Variants of a minibinder against electron transfer flavoprotein subunit alpha

The starting design is a 76-residue minibinder that sits across strands and helices of its target, electron transfer flavoprotein subunit alpha from Mycobacteriales. All structures here are computed models, so every binding effect is a prediction and not a measurement.

Target: MAEVLVLVEQDAEGALKKVTSELITAARALGSPSAVVVGAPGSADGIIDGLKEAGAEKIYVAESDDAGSYLISPQVDVLSAIAEQASPAGILVAATADGKEIAGRLGVRLGSGVLADVIDVKDGAVGIHSIFGGAFTVDAVAKGDTPVFSVRPGGVEAARRPAPASASTSRSRPRPRVR

Starting design: GKQDPLNVTEEFDYKNSLKLIDEFVELIKKAILNHPEIKKVDLSDAEKKALVDKPMDAFKEQLKAIIRKAFKAENN

This is the structural model for those sequences.
């Protein structure tokens, strides 16, 4: 089953934000969730078990002083580098202001479709938009080899999907590319 | 709202997506205006169009702003 990359969101204290588990849950519609931690050294400390409990089947860790000092560019560099190596079925980020920008830049860099501010995703690289205060939904297909979705926080009901006993967790550190 | 959810399934060809955002939003507007619950509303066609155009044009500009910013950032 192809990987789906999920950008991890942490609060100021380093704890996982609820949106991270929502993204991991949504990613299962497209493939196997791989969590990606990007941040200052130590950013992954203390959250590995939480990511497994949320259902991450693989955990990438990209820590550097640059990743702690700059916004957006480290996330784009790391996610694009992993995508080039792993050929994931998609990339999910939270539809925050930064996340929307990360997703847009990934789409340009990877030459792949971007769906902004969806409330959920479905098999076939489908994103669901909610419009007119929720009165209507629109299903759109993201084209390209590595579709990118920014997902509205609170749109997806998170589900506990603890890693099976035989599931593997790997920690890898792709080189960040900062511009 | 109390209206039935509108499901529009359209293939969104996304490469160079600025060119396609206008078409995507126009497809959504058309689908909304043809929805049976919207057709029942006792307003003129022009009034219905105005009510749909305003929020949908705002949505369109949000999508375009994201893409323009991304292109600028990646091409510098």
């Amino acid at each position: 089953m192809a990987e789906v990359l999920v950008l991890v969101e942490q609060d100021a204290e380093g704890a996982l934000k609820k949106v991270t588990s929502e993204l991991i849950t949504a990613a299962r519609a497209l493939g196997s969730p791989s969590a990606v931690v990007v941040g200052a050294p130590g950013s992954a400390d203390g959250i590995i078990d939480g990511l497994k409990e949320a259902g991450a089947e693989k955990i990438y860790v990209a820590e550097s002083d640059d990743a702690g000092s700059y916004l957006i560019s480290p996330q784009v560099d790391v996610l694009s580098a992993i995508a080039e190596q792993a050929s994931p079925a998609g990339i999910l980020v939270a539809a925050t202001a930064d996340g929307k920008e990360i997703a847009g830049r990934l789409g340009v860099r990877l030459g792949s479709g971007v769906l902004a501010d969806v409330i959920d995703v479905k098999d076939g690289a489908v994103g669901i938009h909610s419009i007119f205060g929720g009165a209507f939904t629109v299903d759109a297909v993201a084209k390209g080899d590595t579709p990118v979705f920014s997902v509205r926080p609170g749109g997806v009901e998170a589900a506990r999907r603890p890693a099976p006993a035989s599931a593997s967790t790997s920690r890898s550190r792709p080189r960040p590319r900062v511009r | 709202g109390k209206q039935d959810p509108l499901n529009v399934t359209e293939e969104f060809d996304y490469k160079n997506s600025l060119k396609l955002i206008d078409e995507f939003v126009e497809l959504i507007k058309k689908a909304i205006l043809n929805h049976p619950e919207i057709k029942k509303v006792d307003l003129s066609d022009a009034e219905k169009k105005a009510l749909v155009d305003k929020p949908m044009d705002a949505f369109k500009e949000q999508l375009k702003a994201i893409i323009r910013k991304a292109f600028k950032a990646e091409n510098n």

The binder's opening loop and short strand run alongside the target strand from Phe136 to Lys143. Binder Phe24, Ile28 and Ile32, in the first helix, cover a hydrophobic patch that includes target Phe132, Phe136, Val138 and Ala140. The third helix stretches from target Phe132 to a helical surface, where binder Lys69 pairs with target Glu101, and binder Glu74 with target Arg105 and Arg109.

Each step changes binder residues in the template, meaning the best design so far, and is compared with it. Residues numbered 100 and above always belong to the target.

Step 1 changes leucine 63 to aspartate and phenylalanine 71 to valine, and the predicted call is that binding is down. In the template, these third-helix residues graze target Ala116 and rest on Val108, respectively. The variant cannot be placed reliably, so its contacts are unknown. A partly buried charge or thinner cover over Val108 could be responsible.

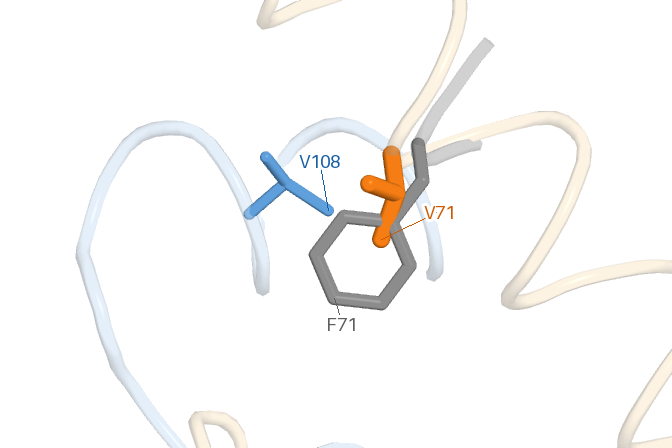
Phenylalanine 71 to valine beside target Val108, with the old side chain gray, the new one orange and the target blue. Here and below, any dashes link polar atoms that lie close in one sampled model; the text goes by what most predictions agree on, which may be fewer bonds.

Step 2 changes proline 55 to methionine and glutamate 74 to arginine. The variant's modeled grip is looser than before. Pro55 lies against target Phe132, and Glu74 forms salt bridges with Arg105 and Arg109. No dependable pose emerges. Repulsion among the arginines is plausible, although the methionine may also matter.

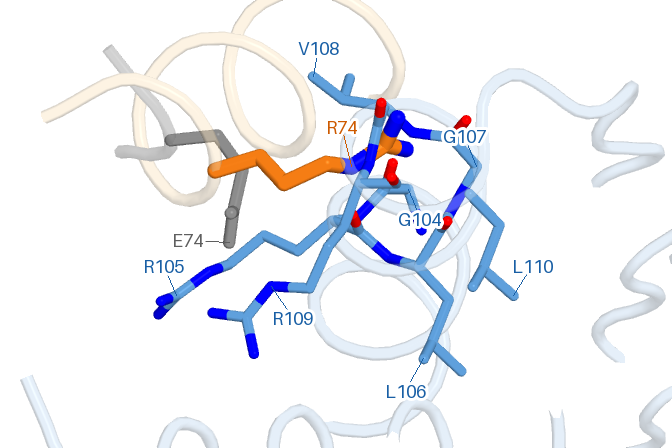
Glutamate 74 to arginine, overlaid on the template's pose near target Arg105, Val108 and Arg109.

Think of step 3, tyrosine 14 to tryptophan with phenylalanine 59 to valine, as a predicted downgrade to binding. Tyr14, in a loop, only brushes target Ser112, and Phe59, in the third helix, only brushes His129. Such light contacts do not explain the loss, and the variant's placement is uncertain.

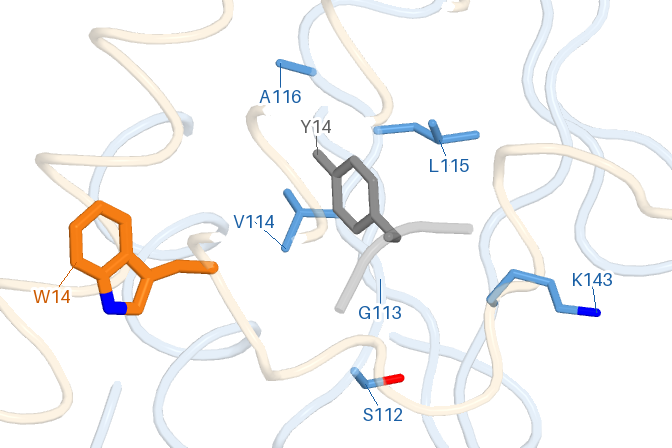
Tyrosine 14 to tryptophan, overlaid on the template's pose near target Ser112, Gly113 and Val114.

Here is the computed call for step 4, tyrosine 14 to methionine alone: binding is down. A flexible chain replaces the ring beside target Ser112. The ring may help organize the loop in this template, but there is no trustworthy pose against which to check that idea.

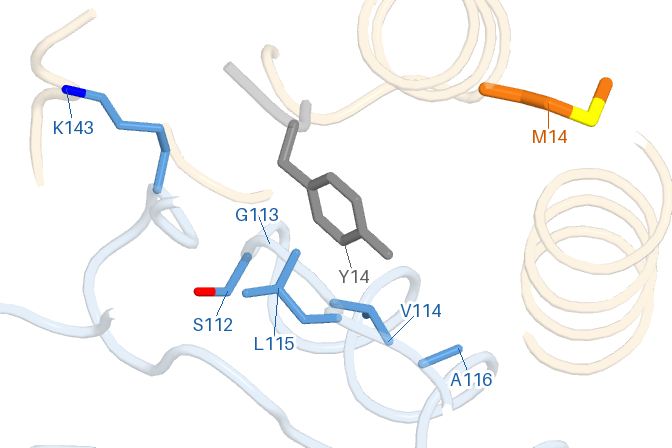
Tyrosine 14 to methionine, overlaid on the template's pose near target Ser112, Gly113 and Val114.

Step 5 changes proline 55 to lysine, and the predicted grip is far tighter than before. Lysine lies against target Phe132 just as proline does, while binder Gln3 gains a hydrogen bond to Ser130 and contacts with Gly134 and Thr137. Proline cannot donate a backbone hydrogen bond, so replacing it may steady the third helix while lysine's long carbon stem preserves the packing. Lys55 enters the template.

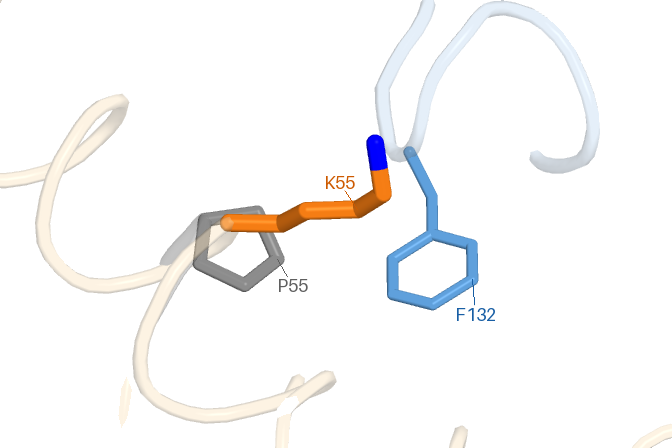
Proline 55 to lysine beside target Phe132.

Think of step 6, serine 17 to glutamine with leucine 63 to glutamine, as an expected upgrade to binding. Ser17, in the first helix, has no lasting target contact, and Leu63 only grazes Ala116. Now Gln17 hydrogen-bonds to the backbone of target Val114, and Gln63 to that of Ala116. Long, neutral amides seem to suit this strand's accessible backbone, though neither earns the credit alone. Binder Tyr14 gains contact with Val108, while Val8, Phe24 and Met56 lose some packing. Both glutamines are carried forward.

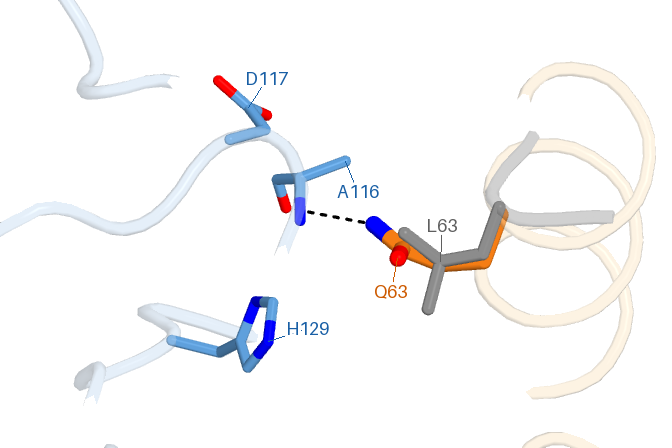
Leucine 63 to glutamine beside target Ala116, Asp117 and His129.

For step 7, tyrosine 14 to arginine with glutamine 63 to methionine, the prediction is that binding is down. Arginine keeps the tyrosine's contacts with target Val108, Gly111 and Ser112, but methionine gives up the hydrogen bond to Ala116. Binder Gln3 and Thr9 also lose bonds to the target backbone. The missing bonds may explain the result, as may a positive charge near the target's arginine-bearing helix.

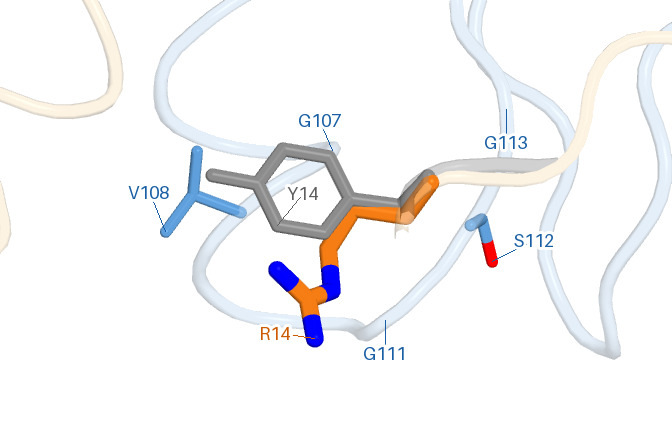
Tyrosine 14 to arginine beside target Val108, Gly111 and Ser112.

Step 8 changes aspartate 4 to tyrosine and tyrosine 14 to methionine. The computed grip is tighter than before. In the opening loop, Tyr4 keeps the aspartate's backbone bonds to target Ala135 and Thr137 and its contact with Phe136. Met14 retains Val108, Gly111 and Ser112 as neighbors and adds Gly107 and Val114. Binder Leu6 also gains contact with Val138, and Glu11 a salt bridge with Lys143. Since the same methionine loses in step 4, either its value depends on its surroundings or Tyr4 supplies the gain. Both changes enter the template.

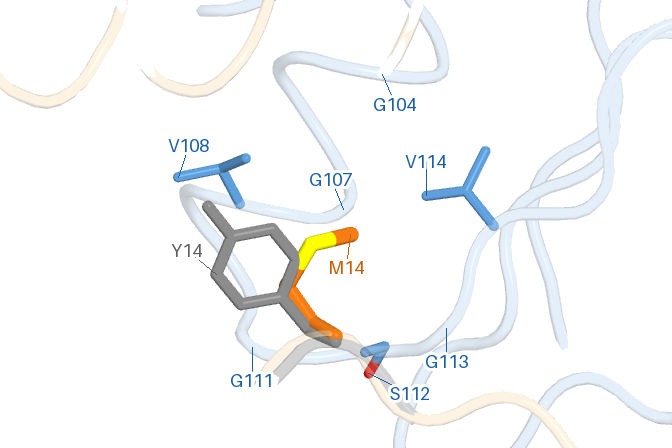
Tyrosine 14 to methionine among target Gly107, Val108, Gly111, Ser112 and Val114.

Think of step 9, glutamine 3 to phenylalanine with glutamate 10 to aspartate, as a large predicted downgrade. Gln3 hydrogen-bonds to target Ser130 and the Gly134 backbone, which a phenyl ring cannot do, and Phe3 merely skims Asp139. In the binder's strand, Asp10 loses the glutamate's backbone pairing with Val141. The binder shifts and Tyr4 loses its hold, suggesting that the whole opening segment has loosened.

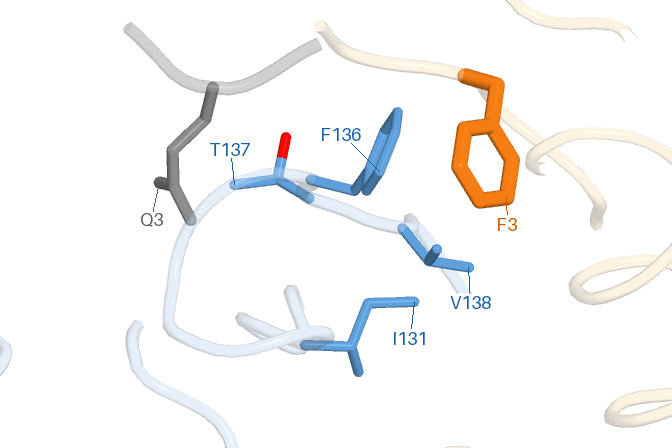
Glutamine 3 to phenylalanine, with the old binder overlaid on the new pose near target Ile131, Phe136, Thr137 and Val138.

Here is the modeled call for step 10, glutamate 10 to aspartate with phenylalanine 24 to tyrosine: binding is sharply down. Asp10 again fails to pair with target Val141, perhaps because aspartate is poorly suited to strands. Tyr24 keeps the phenylalanine's contact with Ala140 but loses Val138, and its hydroxyl may sit badly on this hydrophobic patch. Binder Thr9, Glu11 and Phe12 lose contacts too.

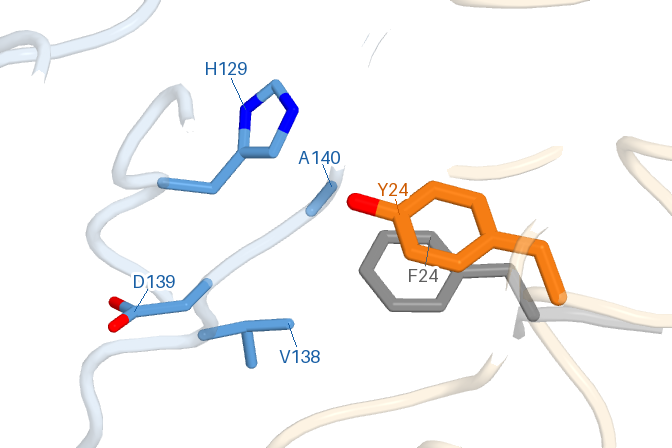
Phenylalanine 24 to tyrosine beside target His129, Val138 and Ala140.

Step 11 changes threonine 9 to isoleucine, and the expected grip is no tighter or looser than before. This loop residue trades a hydrogen bond to the backbone of target Asp139 for packing against Asp139 and Val141, and binder Val8 gains contact with Val138. The exchange appears roughly even, and the template keeps threonine.

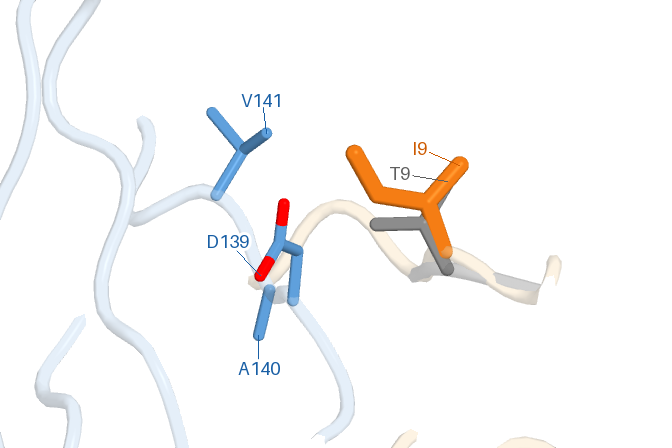
Threonine 9 to isoleucine beside target Asp139, Ala140 and Val141.

Think of step 12, methionine 14 to asparagine with isoleucine 66 to valine, as neutral for predicted binding. Asn14 packs less widely than methionine but hydrogen-bonds to the backbone of target Gly107 and Ser112, which may compensate. In the third helix, Val66 keeps the contact with Lys100 and adds Ala116, while Glu74 loses packing against Arg109. Neither change is kept.

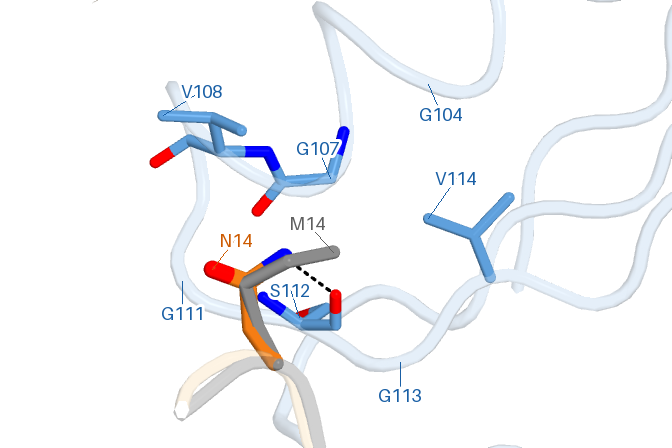
Methionine 14 to asparagine among target Gly107, Gly111 and Ser112.

For step 13, isoleucine 32 to phenylalanine with glutamate 74 to tryptophan, the computed call is that binding is down. Phe32 touches target Phe132 and Phe136 as isoleucine does. Trp74 still lies against Val108 and Arg109, but the salt bridges to Arg105 and Arg109 are gone. That is the likeliest cost, although the bulkier Phe32 could contribute, and binder Gln3, Leu6 and Ile28 also lose contacts.

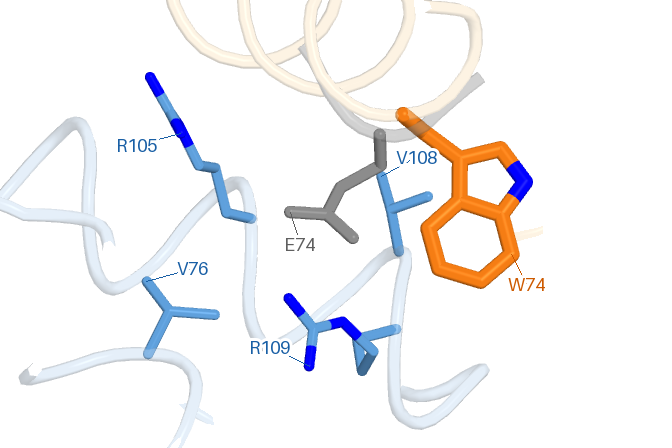
Glutamate 74 to tryptophan beside target Arg105, Val108 and Arg109.

Step 14 changes leucine 6 to isoleucine and phenylalanine 12 to leucine. The predicted grip is far looser than before. Both positions keep their backbone bonds, and Ile6 still meets target Phe136 and Val138. In the strand, Leu12 touches Leu115 but lacks the ring's reach to Ala140, and binder Thr9 loses its bond to Asp139. These modest differences only partly explain so large a drop, which suggests that exact side-chain shape matters.

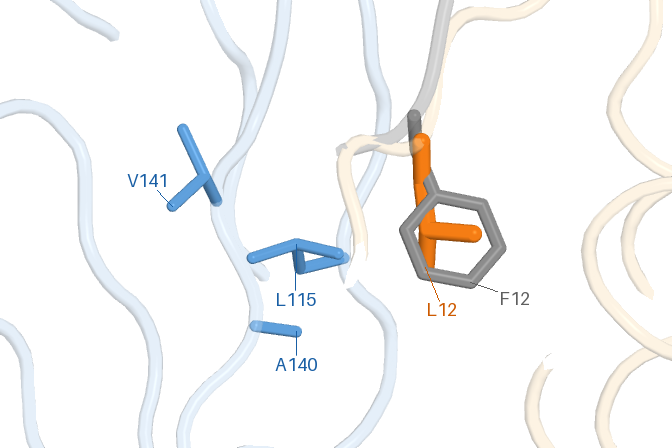
Phenylalanine 12 to leucine beside target Leu115, Ala140 and Val141.

Think of step 15, phenylalanine 24 to valine, as a major downgrade to modeled binding. The ring spans target Val138 and Ala140, whereas valine makes no persistent target contact. Binder Thr9 also loses its bond to Asp139, and Met14 its contact with Gly111. Because this change comes alone, it is good evidence that the first helix needs a large side chain here to reach the target strand.

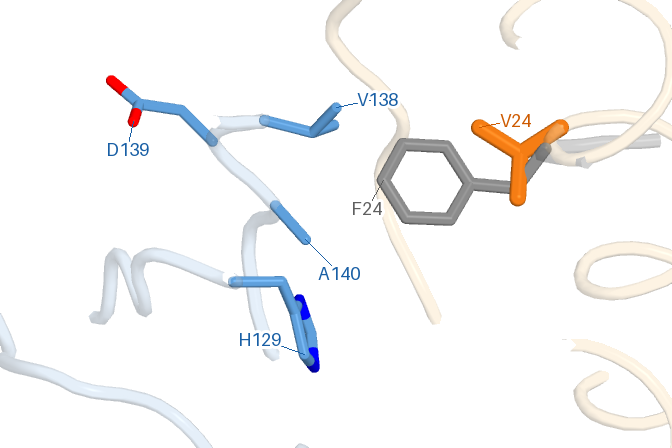
Phenylalanine 24 to valine beside target His129, Val138 and Ala140.

Here is the predicted call for step 16, alanine 70 to aspartate: binding is far down. Ala70 fits against target Gly104 and Arg105, where two helices approach closely. The variant has no reliable placement. Aspartate is probably too large and too hard to strip of water in that gap, even with an arginine nearby.

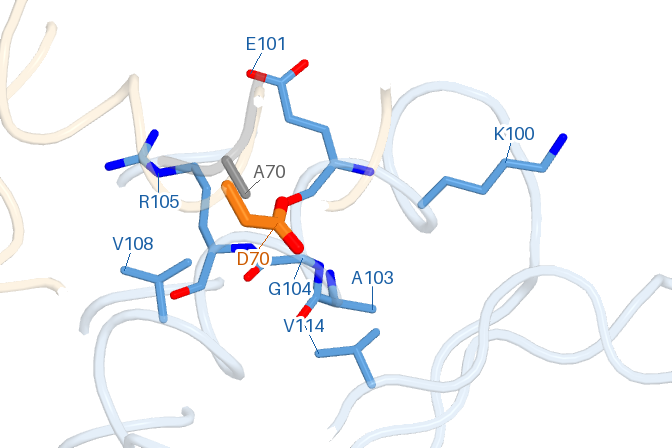
Alanine 70 to aspartate, overlaid on the template's pose near target Glu101, Gly104 and Arg105.

Step 17 changes methionine 14 to glycine and alanine 73 to glutamine, and the computed grip is about the same as before. Gly14 surrenders the methionine's broad packing and only skims target Ser112 and Gly113, while binder Glu11 loses its salt bridge to Lys143. In the third helix, Gln73 keeps the alanine's contact with Arg105 and adds a hydrogen bond to Glu101. The effects may cancel, or both may be small. The template stays as it is.

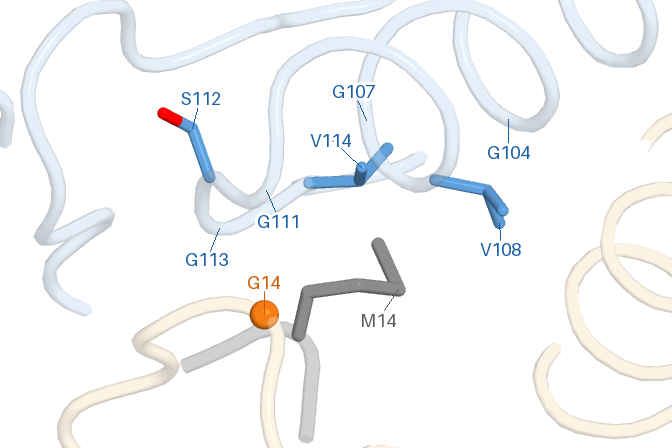
Methionine 14 to glycine beside target Val108, Ser112 and Gly113.

Think of step 18, tyrosine 4 to phenylalanine with glutamate 74 to glycine, as a large downgrade to expected binding. Tyr4 pairs with the target strand through its backbone and touches Phe136, and phenylalanine removes only its hydroxyl. Glycine removes the charge that engages Arg105 and Arg109 and may fray the helix. It is the stronger suspect, but the changes come together and the new pose is unresolved.

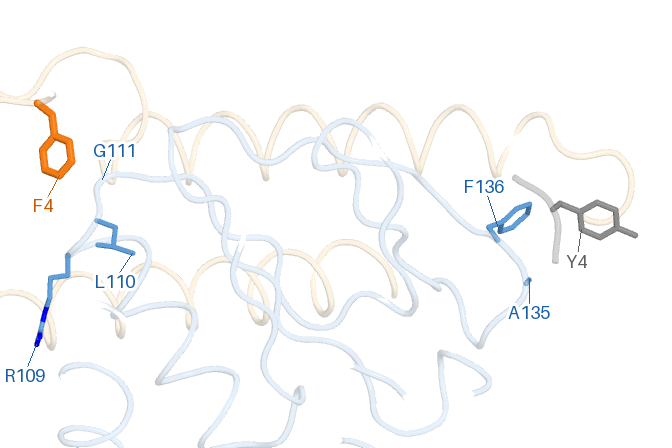
Tyrosine 4 to phenylalanine, overlaid on the template's pose with target Ala135 and Phe136 among the residues drawn.

The best design overall is the template from step 8, predicted to bind far better than the start. It carries aspartate 4 to tyrosine, tyrosine 14 to methionine, serine 17 to glutamine, proline 55 to lysine and leucine 63 to glutamine.

Final design: GKQYPLNVTEEFDMKNQLKLIDEFVELIKKAILNHPEIKKVDLSDAEKKALVDKKMDAFKEQQKAIIRKAFKAENN

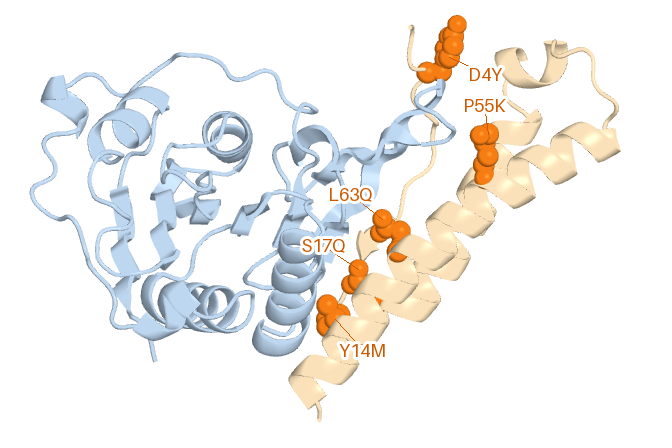
The whole final complex, with the target pale blue, the binder pale orange and side chains that differ from the start as orange spheres.

The predictions favor a binder that pairs its backbone with the target strand from Ala135 to Lys143, through binder positions 4, 6, 10 and 12, with a hydrogen-bonding glutamine at 3. They also favor hydrophobic cover beside that strand, most clearly from binder Phe24, where valine fares much worse. Paired changes support keeping Leu6 and Phe12 and avoiding aspartate at 10.

Along the binder's helices, the predictions favor lysine over proline at 55 and a pair of glutamines at 17 and 63 to meet the backbone of target Val114 and Ala116. Against the target helix, they favor a small, uncharged residue at 70 and, on the evidence of paired changes, a glutamate at 74 facing Arg105 and Arg109. Binder position 9 accepts threonine or isoleucine, and the best choice at 14 appears to depend on context. The main things to avoid are shrinking the central aromatic side chains, disturbing the strand pairing, putting aspartate at 70 and giving up the negative charge at 74.